The starting design is a 63-residue minibinder with three helices, modelled against a glycosyltransferase subfamily 4-like N-terminal domain-containing protein from Chromatiales.

Target: MRKTDLAIGHINLAKSFDRTSESFVSLVEGLQEKGVAQHVLVRNATLAKKLDAMDDIAVGPVVRSAVMAYCLMPQLDIVHIHDMAAGQAGLLLALTRSIPFVLTHRGDFEGGTGALAQAIYRRASRIICCDDSEVSILRHLEPTLRIEIIPDIERSGAADAHLRVYQNSQRMPTAGSSGIQ

Starting design: MLKEIFELIISDGFDDEELYEYYLEYKDFIENNPNNIEYKDDIKVAKEMVKLYEEYFEKKKKK

The predicted pose of the binder on its target:
Amino acid sequence: MRKTDLAIGHINLAKSFDRTSESFVSLVEGLQEKGVAQHVLVRNATLAKKLDAMDDIAVGPVVRSAVMAYCLMPQLDIVHIHDMAAGQAGLLLALTRSIPFVLTHRGDFEGGTGALAQAIYRRASRIICCDDSEVSILRHLEPTLRIEIIPDIERSGAADAHLRVYQNSQRMPTAGSSGIQ
Amino acid sequence: MLKEIFELIISDGFDDEELYEYYLEYKDFIENNPNNIEYKDDIKVAKEMVKLYEEYFEKKKKK
């Protein structure tokens, strides 16, 4: 039995399976244990296989880019963008389908600080960081960012904190179109 | 609105090979889902993006 009615999408375009991939799997597992409905689009085939072995996780086809992630994402309550390579998918989902997104910032600006990256940061409903090391830099870039700190050390606690962020990030009623702001 | 997002994308330092691959992905999505009602709105967006990419590449050929 679900503890929430929330249905979320994940986009993770990491090319390699590494420690951040293990953290991502742990999050998906924790949310599954709490009854959250999840649809996952990933680039790495090993990651896709690992997720596909899990009960009650809808794993889509492997996606190579933000373009295919956008095209194949079903209508959901919110999408979690796990890297800046997927950021343009977040913009398109928010602006064309009224699906809000949250973005995990991992402590670098590989997407740069150009206009696209700034648009992505500004449009995200929440920015998730694993600690406070990047908070002042992000706030100097954009003072109005809604930043949430969720340490990546304990599965159930991290999943609870993410779930609260997702619930707080819904800005659009299912019957309305107020997601364009 | 889509044009504004497209302008952000082309201004962000992607090279033309990367942009061409994005263009092909939209075209492939359209071709593989020509009558799928479930993707109707996504196909509309993809067609508009294809038009924007084609206009962009056409302008580059004239320069």
């Amino acid at each position: 039995m679900r503890k929430t009615d929330l249905a979320i999408g994940h986009i993770n375009l990491a090319k390699s399976f590494d420690r951040t991939s293990e953290s991502f799997v742990s999050l998906v597992e924790g949310l599954q244990e709490k009854g959250v409905a999840q649809h996952v689009l990933v680039r790495n085939a090993t990651l896709a296989k690992k997720l596909d072995a899990m009960d009650d996780i809808a794993v889509g086809p492997v996606v190579r880019s933000a373009v295919m992630a956008y095209c194949l994402m079903p209508q959901l309550d919110i999408v979690h963008i796990h890297d800046m390579a997927a950021g343009q998918a977040g913009l398109l989902l928010a602006l064309t389908r009224s699906i809000p997104f949250v973005l995990t910032h991992r402590g670098d600006f590989e997407g740069g600080t150009g206009a696209l990256a700034q648009a992505i940061y500004r449009r995200a409903s929440r920015i998730i960081c694993c600690d406070d090391s990047e908070v002042s830099i992000l706030r100097h870039l954009e003072p109005t960012l809604r930043i949430e700190i969720i340490p990546d050390i304990e599965r159930s606690g991290a999943a609870d904190a993410h779930l609260r962020v997702y619930q707080n990030s819904q800005r659009m009623p299912t019957a309305g179109s107020s997601g364009i702001q | 609105m889509l044009k504004e997002i497209f302008e952000l994308i082309i201004s962000d330092g992607f090279d033309d090979e990367e942009l061409y691959e994005y263009y092909l992905e939209y075209k492939d999505f359209i071709e593989n889902n020509p009558n799928n009602i479930e993707y109707k709105d996504d196909i509309k967006v993809a067609k508009e993006m294809v038009k924007l990419y084609e206009e962009y590449f056409e302008k580059k050929k004239k320069k």

The binder's first helix lies against target Leu92, Leu95 and Leu116, its second covers target Val67, Met68 and Cys71, and its third reaches target Tyr70 and Arg97. All structures and outcomes here come from computation, not from experiment. Each round makes replacements in the baseline, the best binder so far, and is compared with it.

## Round 1: Position 8

Leu8→Met changes a first-helix residue that rests on target Ala115 and Leu116. Predicted binding is essentially unchanged, and leucine stays. Methionine keeps both contacts and adds target Ala119, suggesting that either hydrophobic side chain covers this patch adequately.

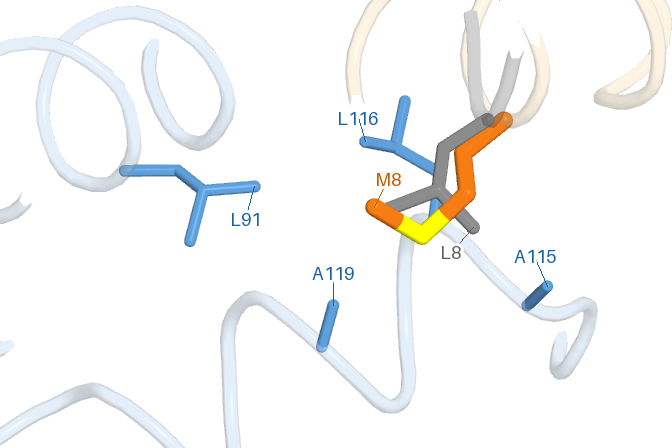
Leu8→Met near target Ala115, Leu116 and Ala119, with the old side chain gray, the new one orange and target residues blue. The close-ups each come from a single predicted structure, whose polar contacts are dashed; the text counts only contacts that most of the models share.

## Round 2: Positions 12 and 25

Asp12→Thr alters a loop residue touching target Leu116. Glu25→His replaces a second-helix residue that hydrogen-bonds to target Ser65 and lies against Val67 and Met68.

The pair is expected to reduce affinity sharply and is dropped. No reliable pose emerges. Histidine may fit poorly where glutamate accepted a hydrogen bond, though threonine could also be responsible.

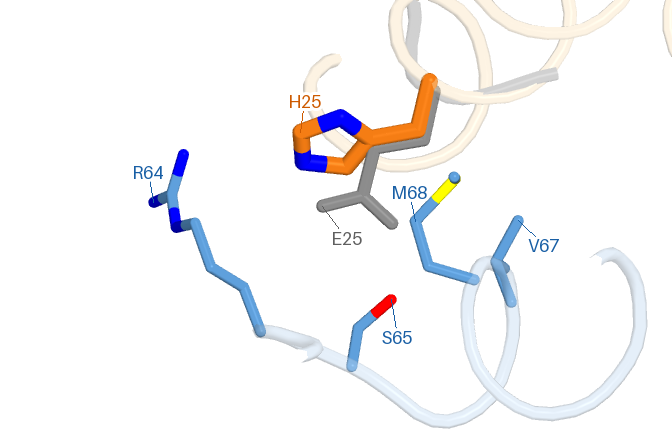
Glu25→His overlaid near target Arg64, Ser65, Val67 and Met68.

## Round 3: Positions 2 and 28

Leu2→Ile changes a first-helix residue that grazes target Leu92 and Thr96, while Asp28→Glu lengthens a second-helix residue with no lasting contact.

This design is predicted to bind more tightly and becomes the baseline. Ile2 remains marginal, but Glu28 forms a salt bridge with target Arg64. Binder Glu25 also pairs with that arginine and hydrogen-bonds to the target's Met68 backbone. Better charge pairing may help, although neither replacement is tested alone.

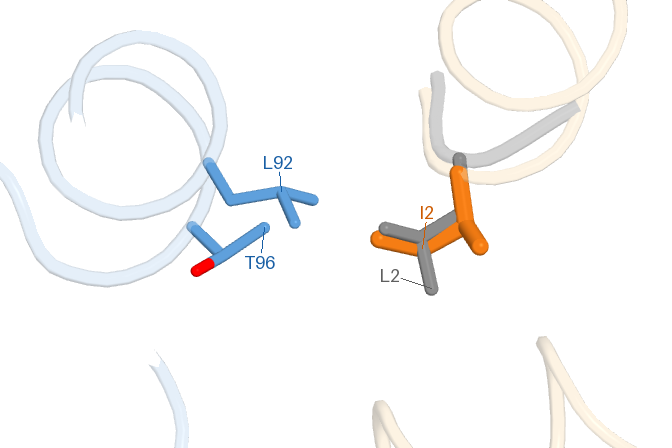
Leu2→Ile beside target Leu92 and Thr96.

## Round 4: Position 42

Asp42→Thr replaces a third-helix residue that forms a salt bridge with target Arg97. The change is predicted to strengthen binding and is carried forward. Threonine gives up the bridge and settles against target Tyr70 and Cys71. This partly nonpolar surface probably suits a neutral side chain better than a carboxylate, which is costly to strip of water.

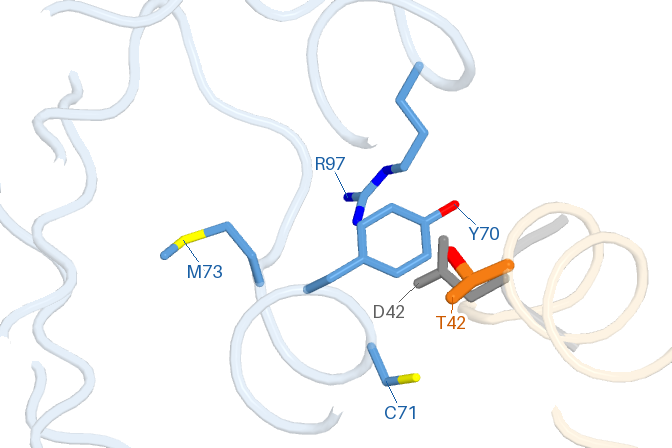
Asp42→Thr among target Tyr70, Cys71, Met73 and Arg97.

## Round 5: Positions 39, 42 and 59

Tyr39→Lys changes a loop residue lying on target Leu72, and Thr42→Ser trims the side chain against target Tyr70 and Cys71. Lys59→Glu sits in the third helix, off the interface.

Expected affinity holds steady, as does the baseline. Lys39 still touches target Leu72, while Ser42 trades its packing for a hydrogen bond to target Arg97, perhaps an even exchange.

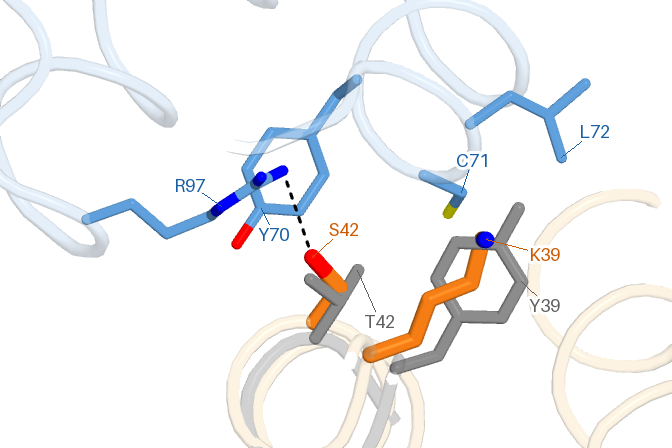
Thr42→Ser and Tyr39→Lys near target Tyr70, Cys71, Leu72 and Arg97.

## Round 6: Position 41

Asp41→Thr alters a third-helix residue with no stable target contact. It makes little difference to predicted binding and is not kept. Thr41 brushes target Thr96 and Arg97, and binder Thr42 gains a hydrogen bond to that arginine, apparently too little to matter.

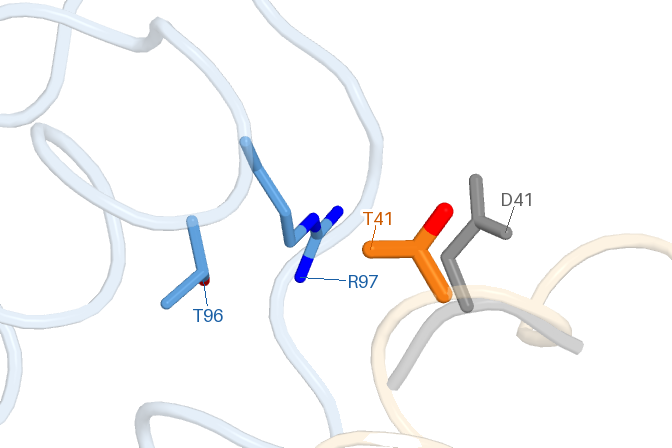
Asp41→Thr beside target Thr96 and Arg97.

## Round 7: Positions 12 and 14

Asp12→Gly and Phe14→Tyr change two loop residues that both touch target Leu116. Binding is predicted to stay level, so neither is adopted. Tyr14 keeps that contact and hydrogen-bonds to target Gln88, but Gly12 only skims the surface and binder Ile9 loses a contact with target Leu116. Gains and losses may cancel.

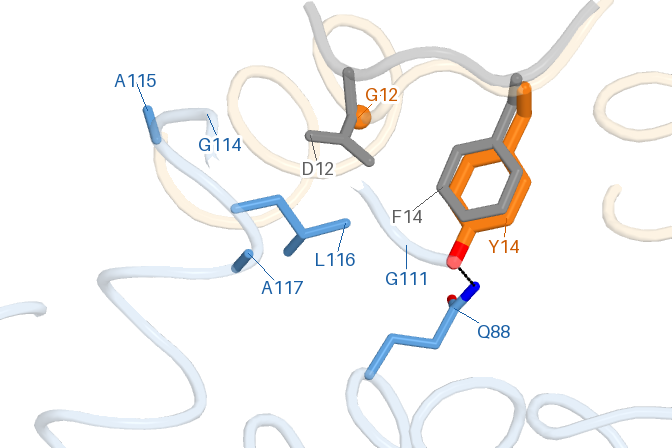
Asp12→Gly and Phe14→Tyr near target Gln88, Gly111 and Leu116.

## Round 8: Positions 8, 12 and 28

Leu8→Ala shrinks the residue on target Ala115 and Leu116, and Asp12→Gly removes another side chain touching that leucine. Glu28→Asp shortens a residue that, in this baseline, only grazes target Met68.

Predicted affinity is about the same, and the baseline stands. Ala8 retains only target Leu116 and Asp28 has no regular partner. Backbone hydrogen bonds from Gly12 to target Thr113, and new packing of binder Tyr26 on target Tyr70, may compensate.

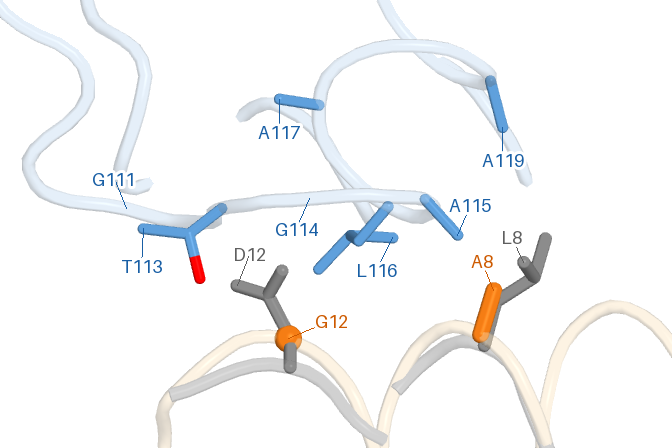
Asp12→Gly and Leu8→Ala near target Thr113, Ala115 and Leu116.

## Round 9: Positions 12, 39 and 62

Asp12→Gly and Tyr39→Lys replace the loop residues touching target Leu116 and Leu72, respectively. Lys62→Leu changes a third-helix residue away from the interface.

The combination is predicted to boost binding and becomes the baseline. Lys39 now hydrogen-bonds to the backbone of target Cys71, Leu72 and Met73, despite the like charge of nearby Arg97. Gly12 makes little contact and Leu62 no steady one. The lysine plausibly helps by meeting exposed carbonyls at the end of a target helix, but it brought no gain in round 5, so context seems to matter.

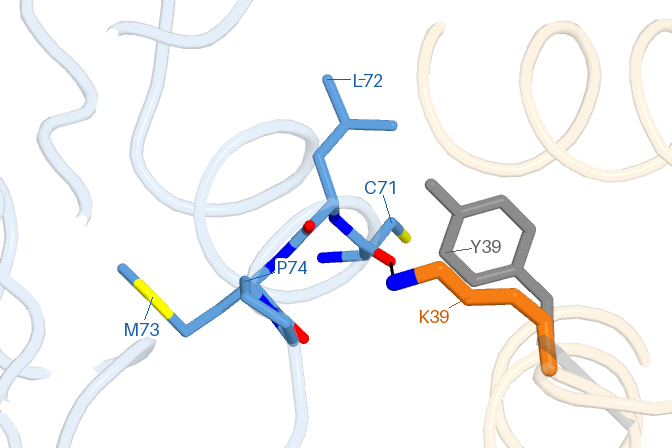
Tyr39→Lys beside target Cys71, Leu72, Met73 and Pro74.

## Round 10: Positions 22, 25 and 26

Tyr22→Trp, Glu25→Lys and Tyr26→Leu all fall in the second helix. The old residues share target Val67, with Tyr22 and Glu25 also contacting target Ser65, Glu25 reaching Met68 and Tyr26 reaching Cys71.

Together they are predicted to weaken binding greatly and are discarded. The model finds no dependable pose. A positive charge near target Arg64 and reshaped aromatic packing are both possible causes.

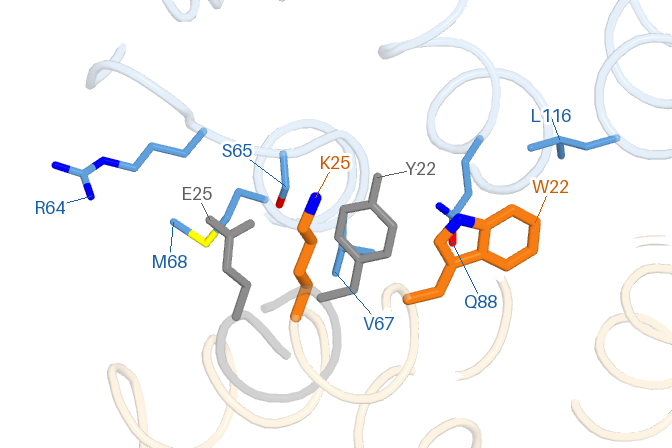
Glu25→Lys and Tyr22→Trp near target Arg64, Ser65, Val67 and Met68.

## Round 11: Positions 21, 26 and 45

In the second helix, Glu21→Ala removes a salt-bridge partner of target Arg64, and Tyr26→Arg replaces the ring on target Val67 and Cys71. Val45→Leu enlarges a third-helix residue against target Tyr70 and Thr96.

The variant is predicted to bind far more weakly and is set aside. Its placement is too uncertain to assign contacts. Putting a charge on a hydrophobic patch may be costly, but the three effects cannot be separated.

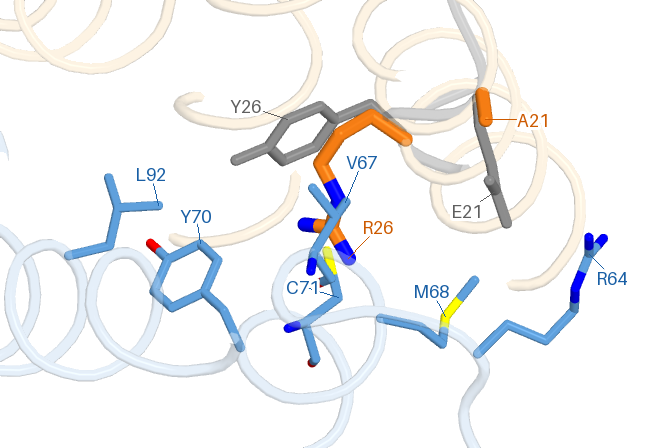
Tyr26→Arg and Glu21→Ala overlaid near target Arg64, Val67 and Cys71.

## Round 12: Positions 8 and 42

Leu8→Val shortens the residue on target Ala115 and Leu116, while Thr42→Gln extends the one on target Tyr70 and Cys71. No clear change in affinity is expected, and the baseline remains.

Val8 keeps only target Leu116. Gln42 preserves the packing, reaches target Arg97 and hydrogen-bonds to the target backbone at Cys71 and Met73. Binder Lys39 loses its bonds to target Cys71 and Leu72, so the two may compete for this site.

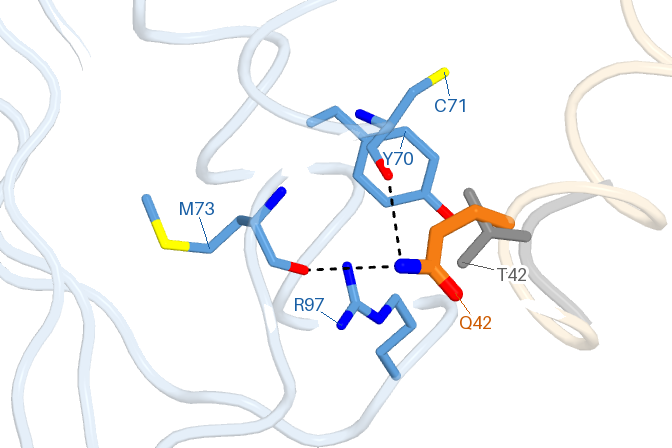
Thr42→Gln among target Tyr70, Cys71, Met73 and Arg97.

## Round 13: Positions 22, 25 and 42

Tyr22→Phe and Glu25→Asp trim two residues that contact target Ser65 and Val67. Thr42→Pro replaces the residue against target Tyr70 and Cys71.

These replacements are predicted to diminish binding and are not retained. Asp25 pairs with target Arg64 but lacks the bond to the Met68 backbone. Phe22 loses target Ser65, Pro42 loses target Cys71, and binder Glu28 and Phe29 leave target Met68. Several small losses probably add up.

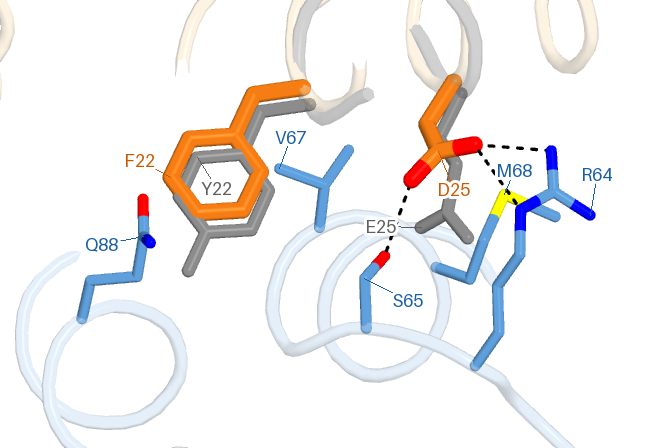
Glu25→Asp and Tyr22→Phe near target Arg64, Ser65, Val67 and Met68.

## Round 14: Positions 5, 26 and 28

Ile5→Thr changes a first-helix residue on target Leu92 and Leu95. Tyr26→Leu replaces the ring on target Val67 and Cys71, and Glu28→Ile the residue on target Met68.

The set is expected to reduce affinity, so the baseline holds. Thr5 keeps only target Leu92, Leu26 keeps only target Val67, and Ile28 makes no lasting contact. Thinner coverage of the hydrophobic surface is a likely explanation.

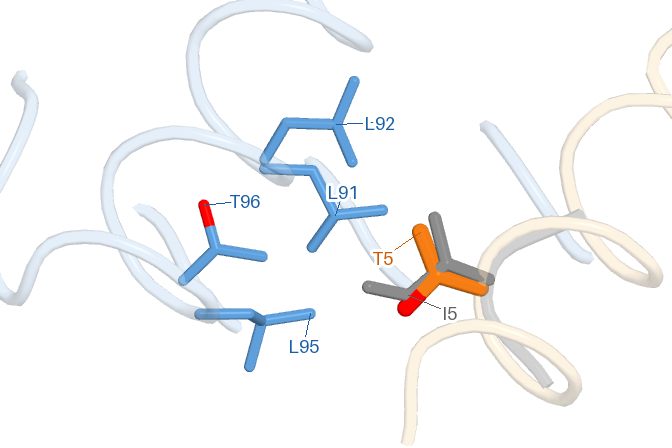
Ile5→Thr near target Leu91, Leu92, Leu95 and Thr96.

## Round 15: Positions 2 and 39

Ile2→Leu and Lys39→Tyr restore two starting residues. Ile2 grazes target Thr96, and Lys39 bonds to the target backbone from Cys71 to Met73.

Binding is predicted to weaken substantially, and both are rejected. Leu2 has no steady contact, and Tyr39 rests on target Leu72 without those bonds. The binder shifts, giving up contacts with target Val67, Leu95 and Leu116 while gaining others. Lys39 may anchor the pose, though position 2 could contribute.

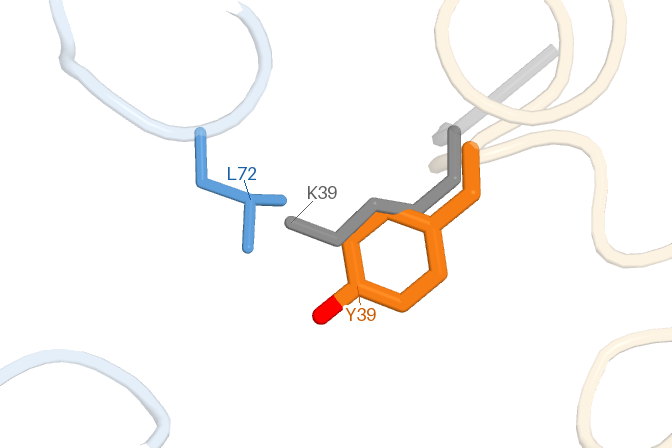
Lys39→Tyr beside target Leu72, with the two designs superimposed.

## What the predictions favor

The best design comes from round 9 and carries Leu2→Ile, Asp12→Gly, Asp28→Glu, Tyr39→Lys, Asp42→Thr and Lys62→Leu. It is predicted to bind much more tightly than the start, with a confidently modelled interface.

Final design: MIKEIFELIISGGFDDEELYEYYLEYKEFIENNPNNIEKKDTIKVAKEMVKLYEEYFEKKKLK

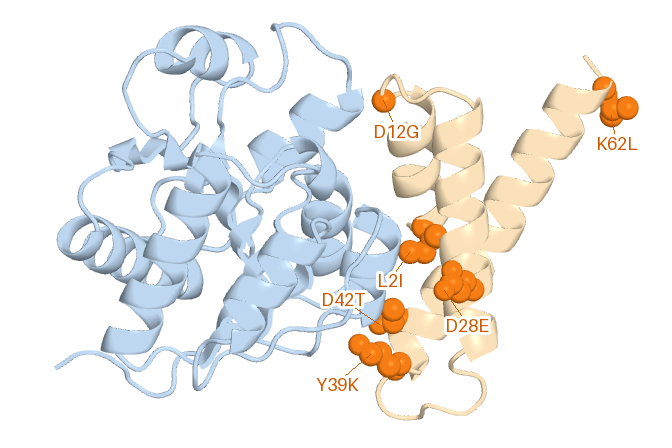
The final complex, with the target pale blue, the binder pale orange and side chains that differ from the start as orange spheres.

The predictions favor broad nonpolar coverage, with binder Tyr22, Tyr26 and Phe29 over target Val67, Met68, Cys71 and Leu72, and binder Ile5 on target Leu92 and Leu95. Around this core, they favor glutamates at binder positions 21 and 25, facing target Arg64 and Ser65, and a lysine at 39 that can reach the target backbone. Position 42 prefers a neutral residue such as threonine to aspartate, the only gain traced to a single replacement. Position 8 tolerates nonpolar side chains of several sizes.

The changes to avoid, judging from combined replacements, are losing the aromatic ring at 26, removing the acid at 25 and giving up the backbone hydrogen bonds from 39 with nothing in their place.